# Nanobody design against V-type ATP synthase subunit F

The target was subunit F from a Methanomicrobiales archaeon, possibly a single domain of it: MKMAVLGDEDLVWGMMLAGIRKARITKGPDDTREALNEWLRSPEIGVILLAGYAADQVRPFLSTVRKSRRLYPLIIEIRDESRRESNQSDPVGSERMGGTHGEGSHG

The starting binder was a 123-residue nanobody: QVQLQESGGGLVQAGGSLRLSCAASERTSYIIGRGWFRQAPGREREFLAQIKRKTGATYYAESVKDRTTISRDNAKNTVYLEMNNLNADDTGIYFCAALFMPSGRNKELYLYWGQGTQVTVSS

Backbone model:
């Protein structure tokens, strides 16, 4: 069984670095439903990690899925404490390029 | 297909520094993030640093953040890794990675890897 992740760029990047090989960035509720429908039909996927904001956009759809007697996949909502970090920290060289964002969060 | 070319590896004295470059063949609009990793023989590939394409935000592995800098030159479609105060544990193959968003019907992302460049730290 494989894991898949659906959410924003930050979540997807972090999960793919942790070894998840199926990932999509969602642009809105239609996109989220499309991805979920595709993965619900995939017998190889046992777990879908879903960003909380994306789950909120498709709550009725998720309610329908969770009421079904599906064995797979398990849909786990991941709390999105903040959207995207705005990175203003300066690395060596005093540019606006470097950042404190994500520092020490995970790796 | 994204092609990533690392350069700047080689033999470095303990206490010295490395400066690696990673040039990408694709336009930056298709590459949404880049990172640096390394792998010592017999060990798993270890994350070092990443930089997001749109914002320039950076993130570092805690074990190296005090001596490591990732930076970019968008005009050259290139990211750099600098690491100071090297020791024998820094020996390994250093890989550049890119998170690629393909165009067309397939919306699944890909994590592409460069070929790697050897860094060897001698005492």

Numbering runs sequentially along each chain, without an antibody scheme. All structures were computed, and every effect on binding reflects a prediction model's judgment of the interface, not a measurement.

The site centred on a target helix with acidic E9 and D10 followed by nonpolar V12, W13, M16 and L17, beside a strand running from K22 to I25. Initially, binder K52 in CDR2 formed a salt bridge with D10, and Q50 hydrogen-bonded to W13. Framework residues F37 and F47 covered L17, while CDR3 reached across both helix and strand. Substitutions below are all in the binder, and each variant was compared with the template, the best design up to that point.

Variant 1. Y59D with L99D was predicted to impair binding. In the template, CDR2 residue 59 only grazed target G104 and S105, whereas L99 in CDR3 lay against target W13 and M16. The variant could not be placed reliably. A carboxylate would plausibly suit that nonpolar patch poorly, but the two substitutions were not separated.

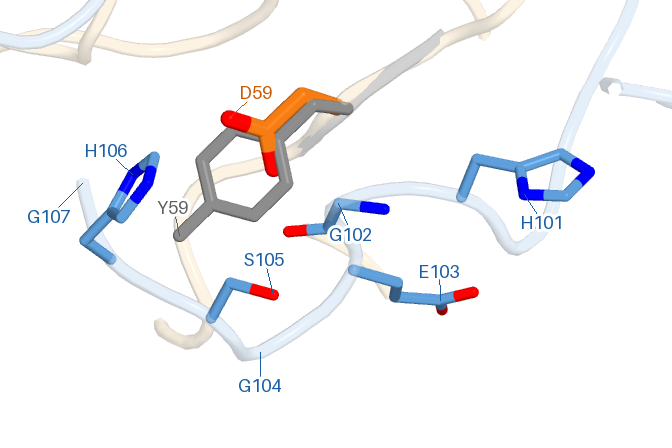
Y59D, with the variant laid onto the earlier pose near target H101 to G107; old side chains are gray, new ones orange and target residues blue. Only one of the repeated predictions is pictured each time, with dashes for its possible hydrogen bonds; the text goes by what most predictions agree on, which may be fewer bonds.

Variant 2. G33I with Y110A came out far ahead in the prediction. I33 in CDR1 had no consistent target contact, and A110 in CDR3 merely brushed target M16, as the tyrosine had. The pose shifted, however, and binder R34 gained salt bridges to target E9 and D10 and contact with W13, while binder F47 left L17. The gain may have come from this repositioning, though neither substitution can be credited alone. Both entered the template.

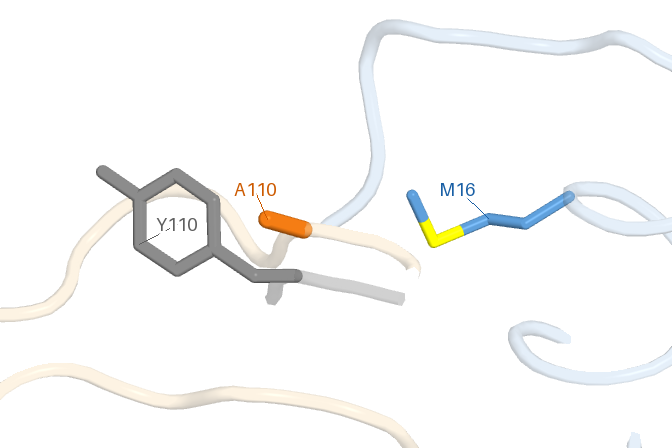
Y110A beside target M16.

Variant 3. A57S made no clear difference to the prediction. This CDR2 alanine had only skimmed target P91, and the serine found no lasting partner for its hydroxyl. Binder R53 lost its packing against target E9 without evident cost, and the template was retained.

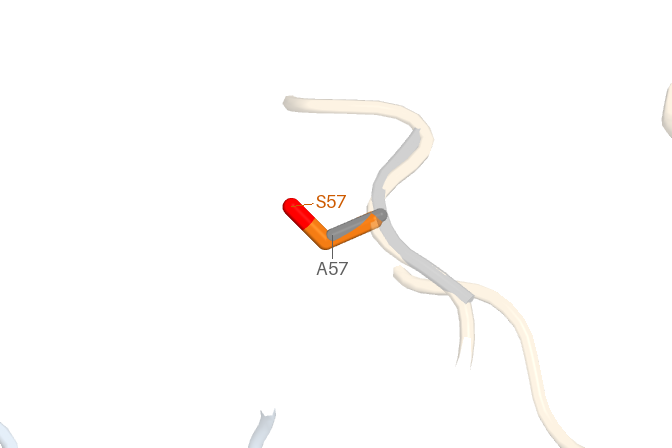
A57S, with the old binder laid onto the new pose and no target residue near enough to draw.

Variant 4. Q50I with E108L was expected to hurt badly. Binder Q50 had hydrogen-bonded to target W13, and E108 in CDR3 had formed a salt bridge with target K22 and a hydrogen bond with W39. Aliphatic side chains can make none of these bonds, which may explain why no trustworthy pose emerged. The share due to each substitution was unresolved.

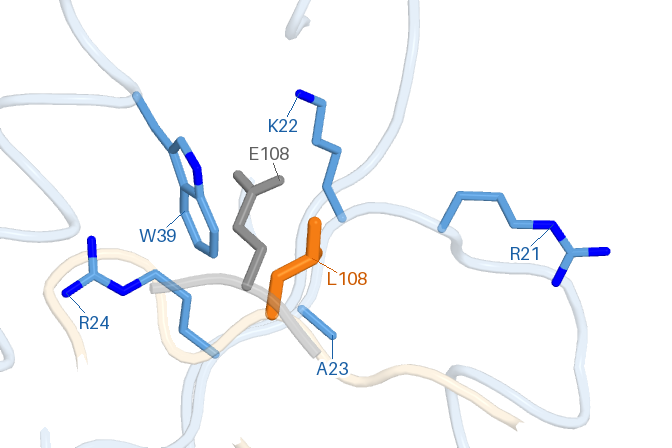
E108L, with the variant laid onto the earlier pose near target R21 to R24 and W39.

Variant 5. L99F was inferior by the score. The leucine had contacted target W13, and the phenylalanine reached E9, V12 and M16 as well. Yet the pose moved, pulling binder I32 and R53 off target E9 and binder A97 off W13. The rigid ring may have made its extra contacts at its neighbours' expense.

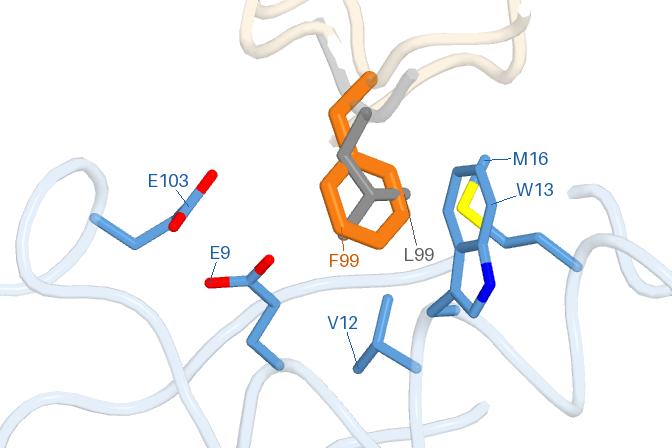
L99F among target E9, V12, W13, M16 and E103.

Variant 6. With L99M, predicted binding was essentially unchanged. Methionine kept the contact with target W13 and added E9 and M16, without the losses seen for phenylalanine. A flexible nonpolar chain of about leucine's size apparently fitted but offered no advantage, so L99 stayed.

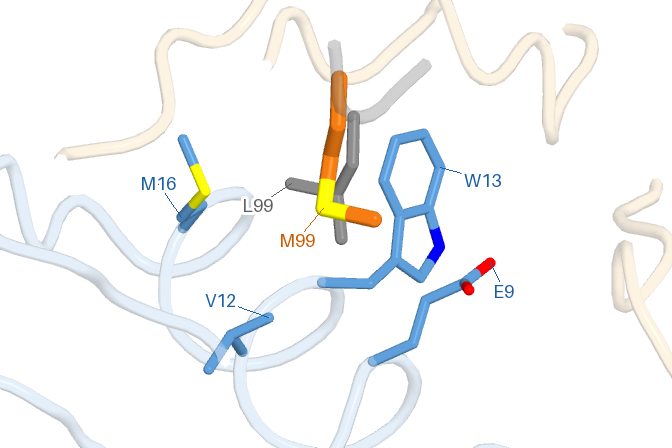
L99M among target E9, V12, W13 and M16.

Variant 7. Y59M scored level with the template and was not adopted. Neither side chain touched the target consistently. Binder K107 gained salt bridges to target D31 and E34 but also approached the positively charged R24, effects that may have offset each other.

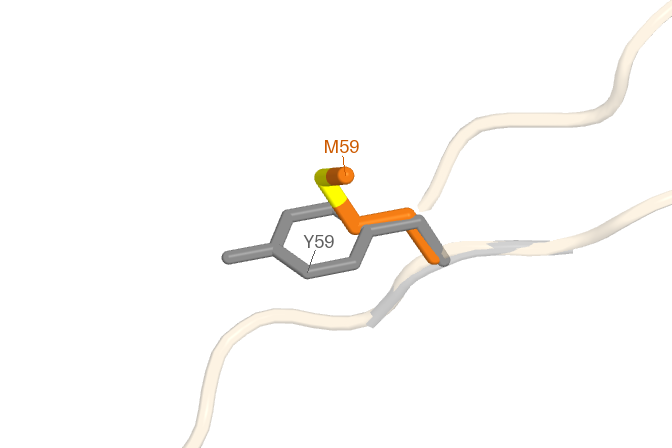
Y59M, with the old binder laid onto the new pose and no target residue within drawing range.

Variant 8. L109A was predicted to bind more tightly. The CDR3 leucine had rested against target V12 and I25 while its backbone hydrogen-bonded to that of A23. Alanine kept the bond and the I25 contact, exchanging V12 for packing against A23. Binder L99 and M101 gained contact with target E9, and T69 a hydrogen bond to target R96, although binder E108 lost its bond to W39. The smaller side chain probably let the loop settle better along the strand. This became the template.

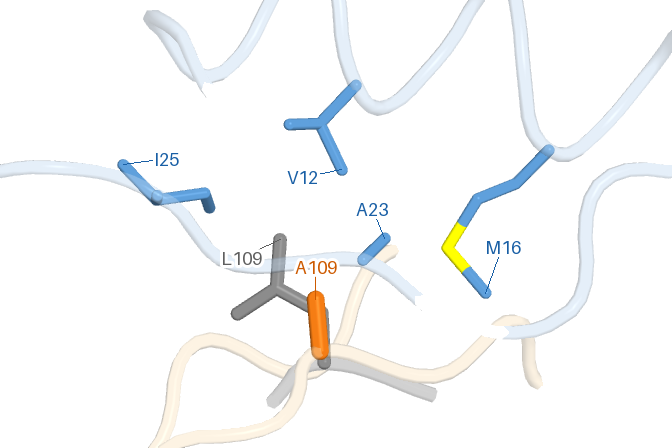
L109A among target V12, M16, A23 and I25.

Variant 9. T55H with A97F fell far behind in the prediction. T55 in CDR2 had been at the fringe, near target H106, while A97 in CDR3 sat directly against target W13. The modelled complex had no dependable arrangement. Crowding of W13 by the new phenyl ring was a plausible cause, though this pair could not establish it.

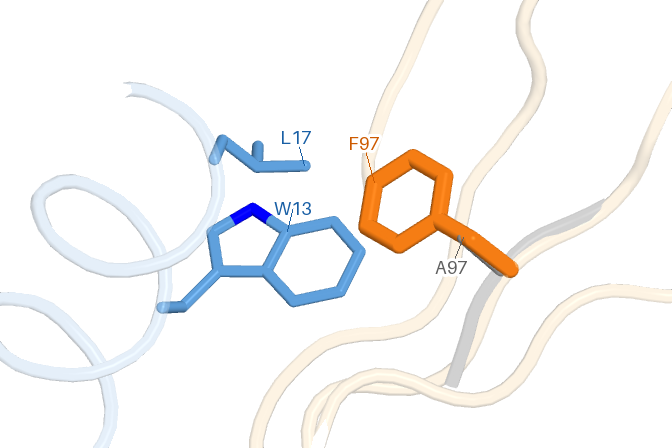
A97F, with the variant laid onto the earlier pose near target W13 and L17.

Variant 10. I32R with G56I was expected neither to help nor to hurt. Neither original residue held a stable contact. R32 in CDR1 formed a salt bridge with target E9, and I56 in CDR2 lightly touched target E103. Binder R53 and K54 also gained backbone hydrogen bonds to target D10. The contacts did not explain the lack of benefit, and the template stood.

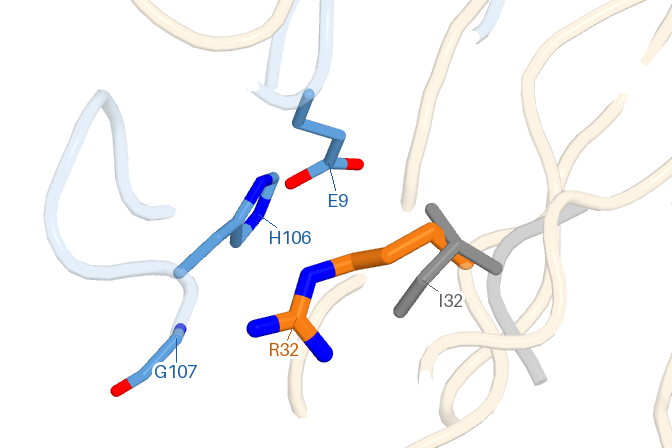
I32R near target E9, H106 and G107.

Variant 11. E108W left the prediction about where it was. The glutamate's salt bridge with target K22 gave way to tryptophan packing against K22, A23 and W39. The broad ring may have compensated for the lost charge pair, suggesting that this bridge was dispensable. E108 was kept.

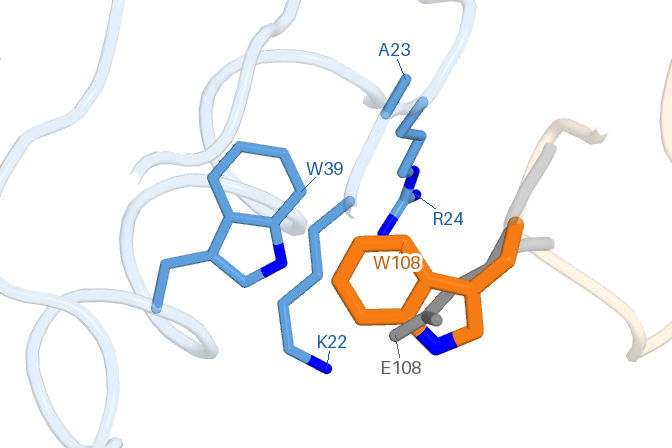
E108W beside target K22, A23, R24 and W39.

Variant 12. E108W with L111Y was predicted to bind much more weakly. W108 made the same contacts as before. Y111 in CDR3 still covered target W13, M16 and L17, as leucine had, and added hydrogen bonds to the W13 and L17 backbone. Meanwhile, binder K107 lost its contacts with target R24 and E34. Since E108W alone was neutral, the result pointed to L111Y, at least in this pairing. A bulkier, hydroxyl-bearing ring may fit poorly against the nonpolar helix face.

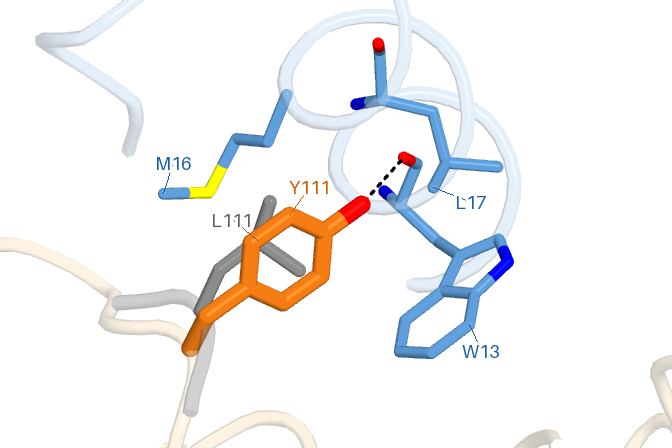
L111Y against target W13, M16 and L17.

Variant 13. A97Y was predicted to impair binding severely. The alanine's methyl group had nestled against target W13, and with tyrosine the binder had no credible placement. This single substitution supported the inference from variant 9 that position 97 lacks room for an aromatic ring.

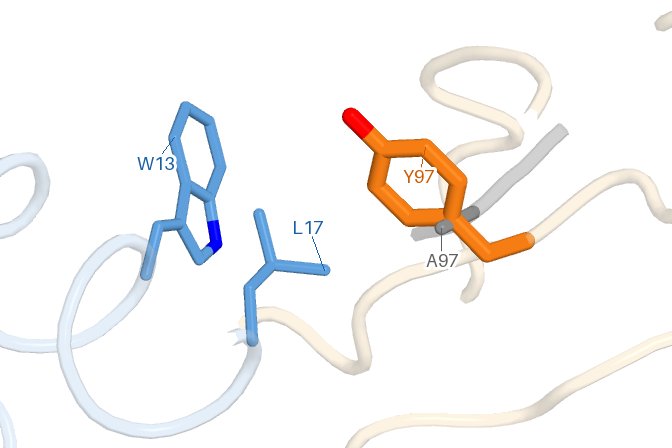
A97Y near target W13 and L17.

Variant 14. A98N with A110V was comparable to the template by the score, despite a different pose. Before and after, these CDR3 positions made only glancing contact, 98 with target W13 and 110 with target M16. Both seemed peripheral enough to tolerate modest growth, and neither substitution was carried forward.

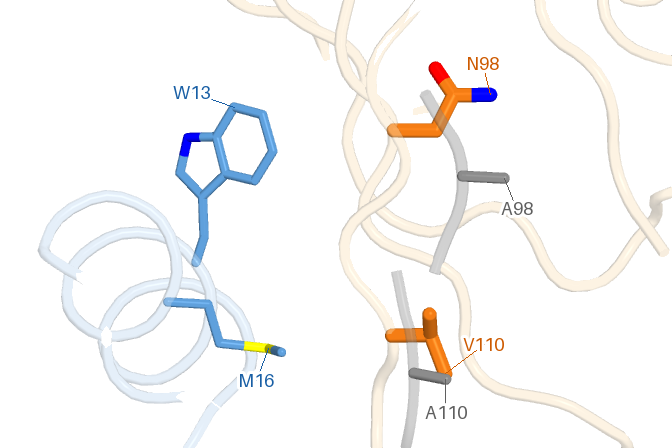
A98N and A110V near target W13 and M16.

Variant 15. M101R with N106G, both in CDR3, was predicted to improve binding. Arginine preserved methionine's packing against target E9 and I25 and added a salt bridge to E9, although it lay near the like-charged target K27. G106 came just within reach of target R24 and D31, where asparagine had made no regular contact. Binder P102 gained a backbone hydrogen bond to target K27, binder R105 paired with D31, and binder K107 moved away from R24. Better charge matching and a more flexible loop could both have contributed. The pair was taken into the template.

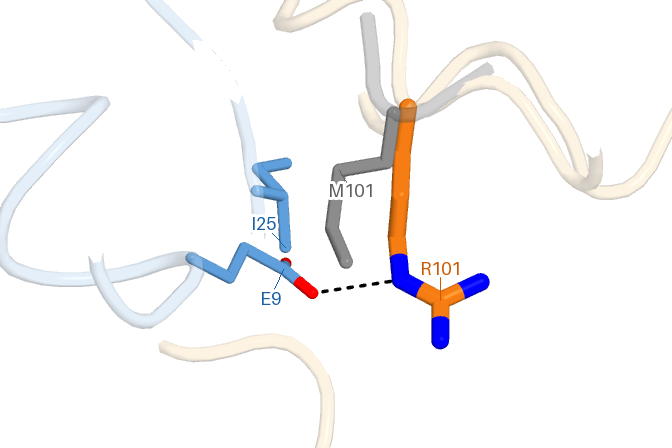
M101R beside target E9 and I25.

Variant 16. L99T came out behind in the prediction. Leucine had contacted target E9 and W13, but threonine reached only M16. Salt bridges from binder R34 to target E9 and from binder R105 to target D31 also disappeared. The shorter, more polar side chain probably filled the space beside W13 too poorly to hold the pose.

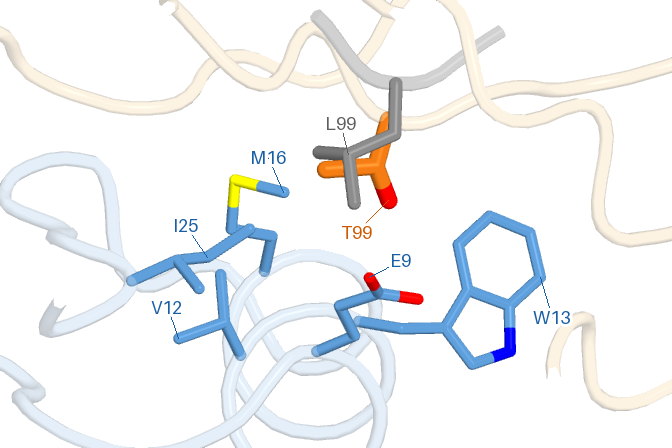
L99T near target E9, V12, W13, M16 and I25.

Variant 17. T58Q with Y59N had no appreciable predicted effect. The original CDR2 residues had skirted the target's C-terminal tail, T58 near R96 and G98, and Y59 near G93, S94 and H101. Their replacements made no persistent contact, suggesting that these light touches mattered little. The template was unchanged.

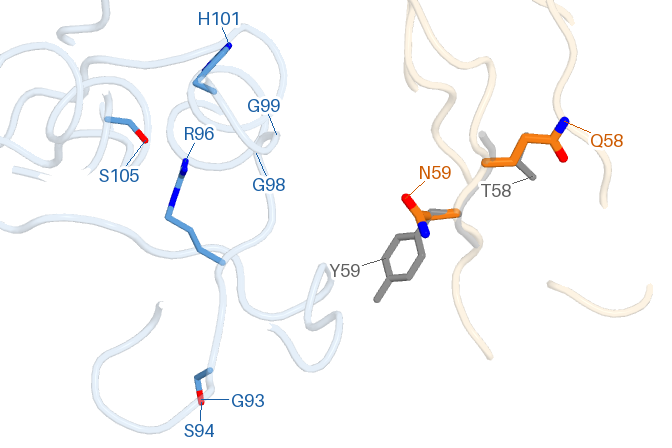
T58Q and Y59N near target tail residues including G93, S94, R96, G98 and H101.

Variant 18. S103A tied with the template in the prediction and was not retained. Serine and alanine at this CDR3 position were both only marginally in contact with target K27, so the hydroxyl appeared to contribute little.

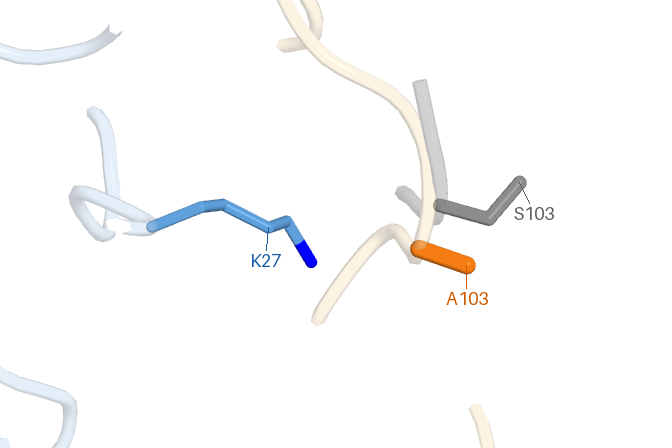
S103A near target K27.

The best design was variant 15, which carried G33I, M101R, N106G, L109A and Y110A. It had a confidently modelled interface and was far superior to the starting binder by the score.

Its sequence was: QVQLQESGGGLVQAGGSLRLSCAASERTSYIIIRGWFRQAPGREREFLAQIKRKTGATYYAESVKDRTTISRDNAKNTVYLEMNNLNADDTGIYFCAALFRPSGRGKEAALYWGQGTQVTVSS

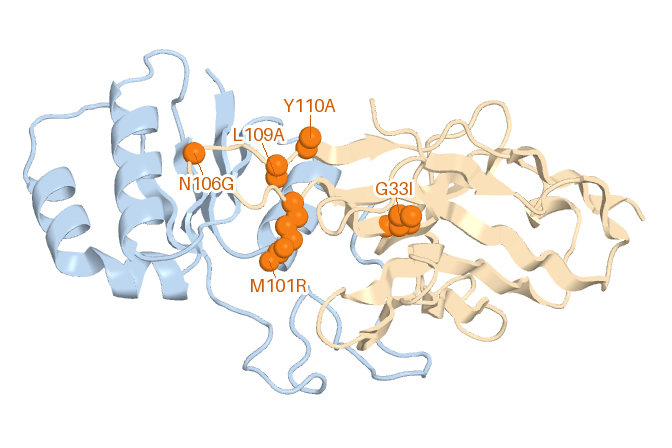
The final complex, with the target pale blue, the binder pale orange and side chains that differ from the start shown as orange spheres.

The predictions favored a closely fitted nonpolar centre bordered by complementary charges. Binder A97, L99 and L111, with framework F37 and W113, covered the target's W13, M16 and L17 patch, and Q50 hydrogen-bonded to W13. Position 97 was best left small, 99 suited leucine or methionine, and 111 was best kept as leucine. Along the target strand, alanine was preferred to leucine at binder position 109, whose backbone bonded to target A23. Binder position 108 accepted either glutamate or tryptophan beside target K22.

In the favored design, basic side chains met the target's acidic residues: binder R34, K52, R53 and R101 engaged E9 and D10, and binder R105 engaged D31 and E34. Adding a further arginine at 32, together with G56I, brought no predicted gain, nor did the CDR2 changes facing the target's tail. The predictions argued against aromatic rings at 97 and 99, threonine and probably aspartate at 99, tyrosine at 111 (tested only alongside W108), and making 50 and 108 aliphatic together. More contacts did not by themselves mean better predicted binding.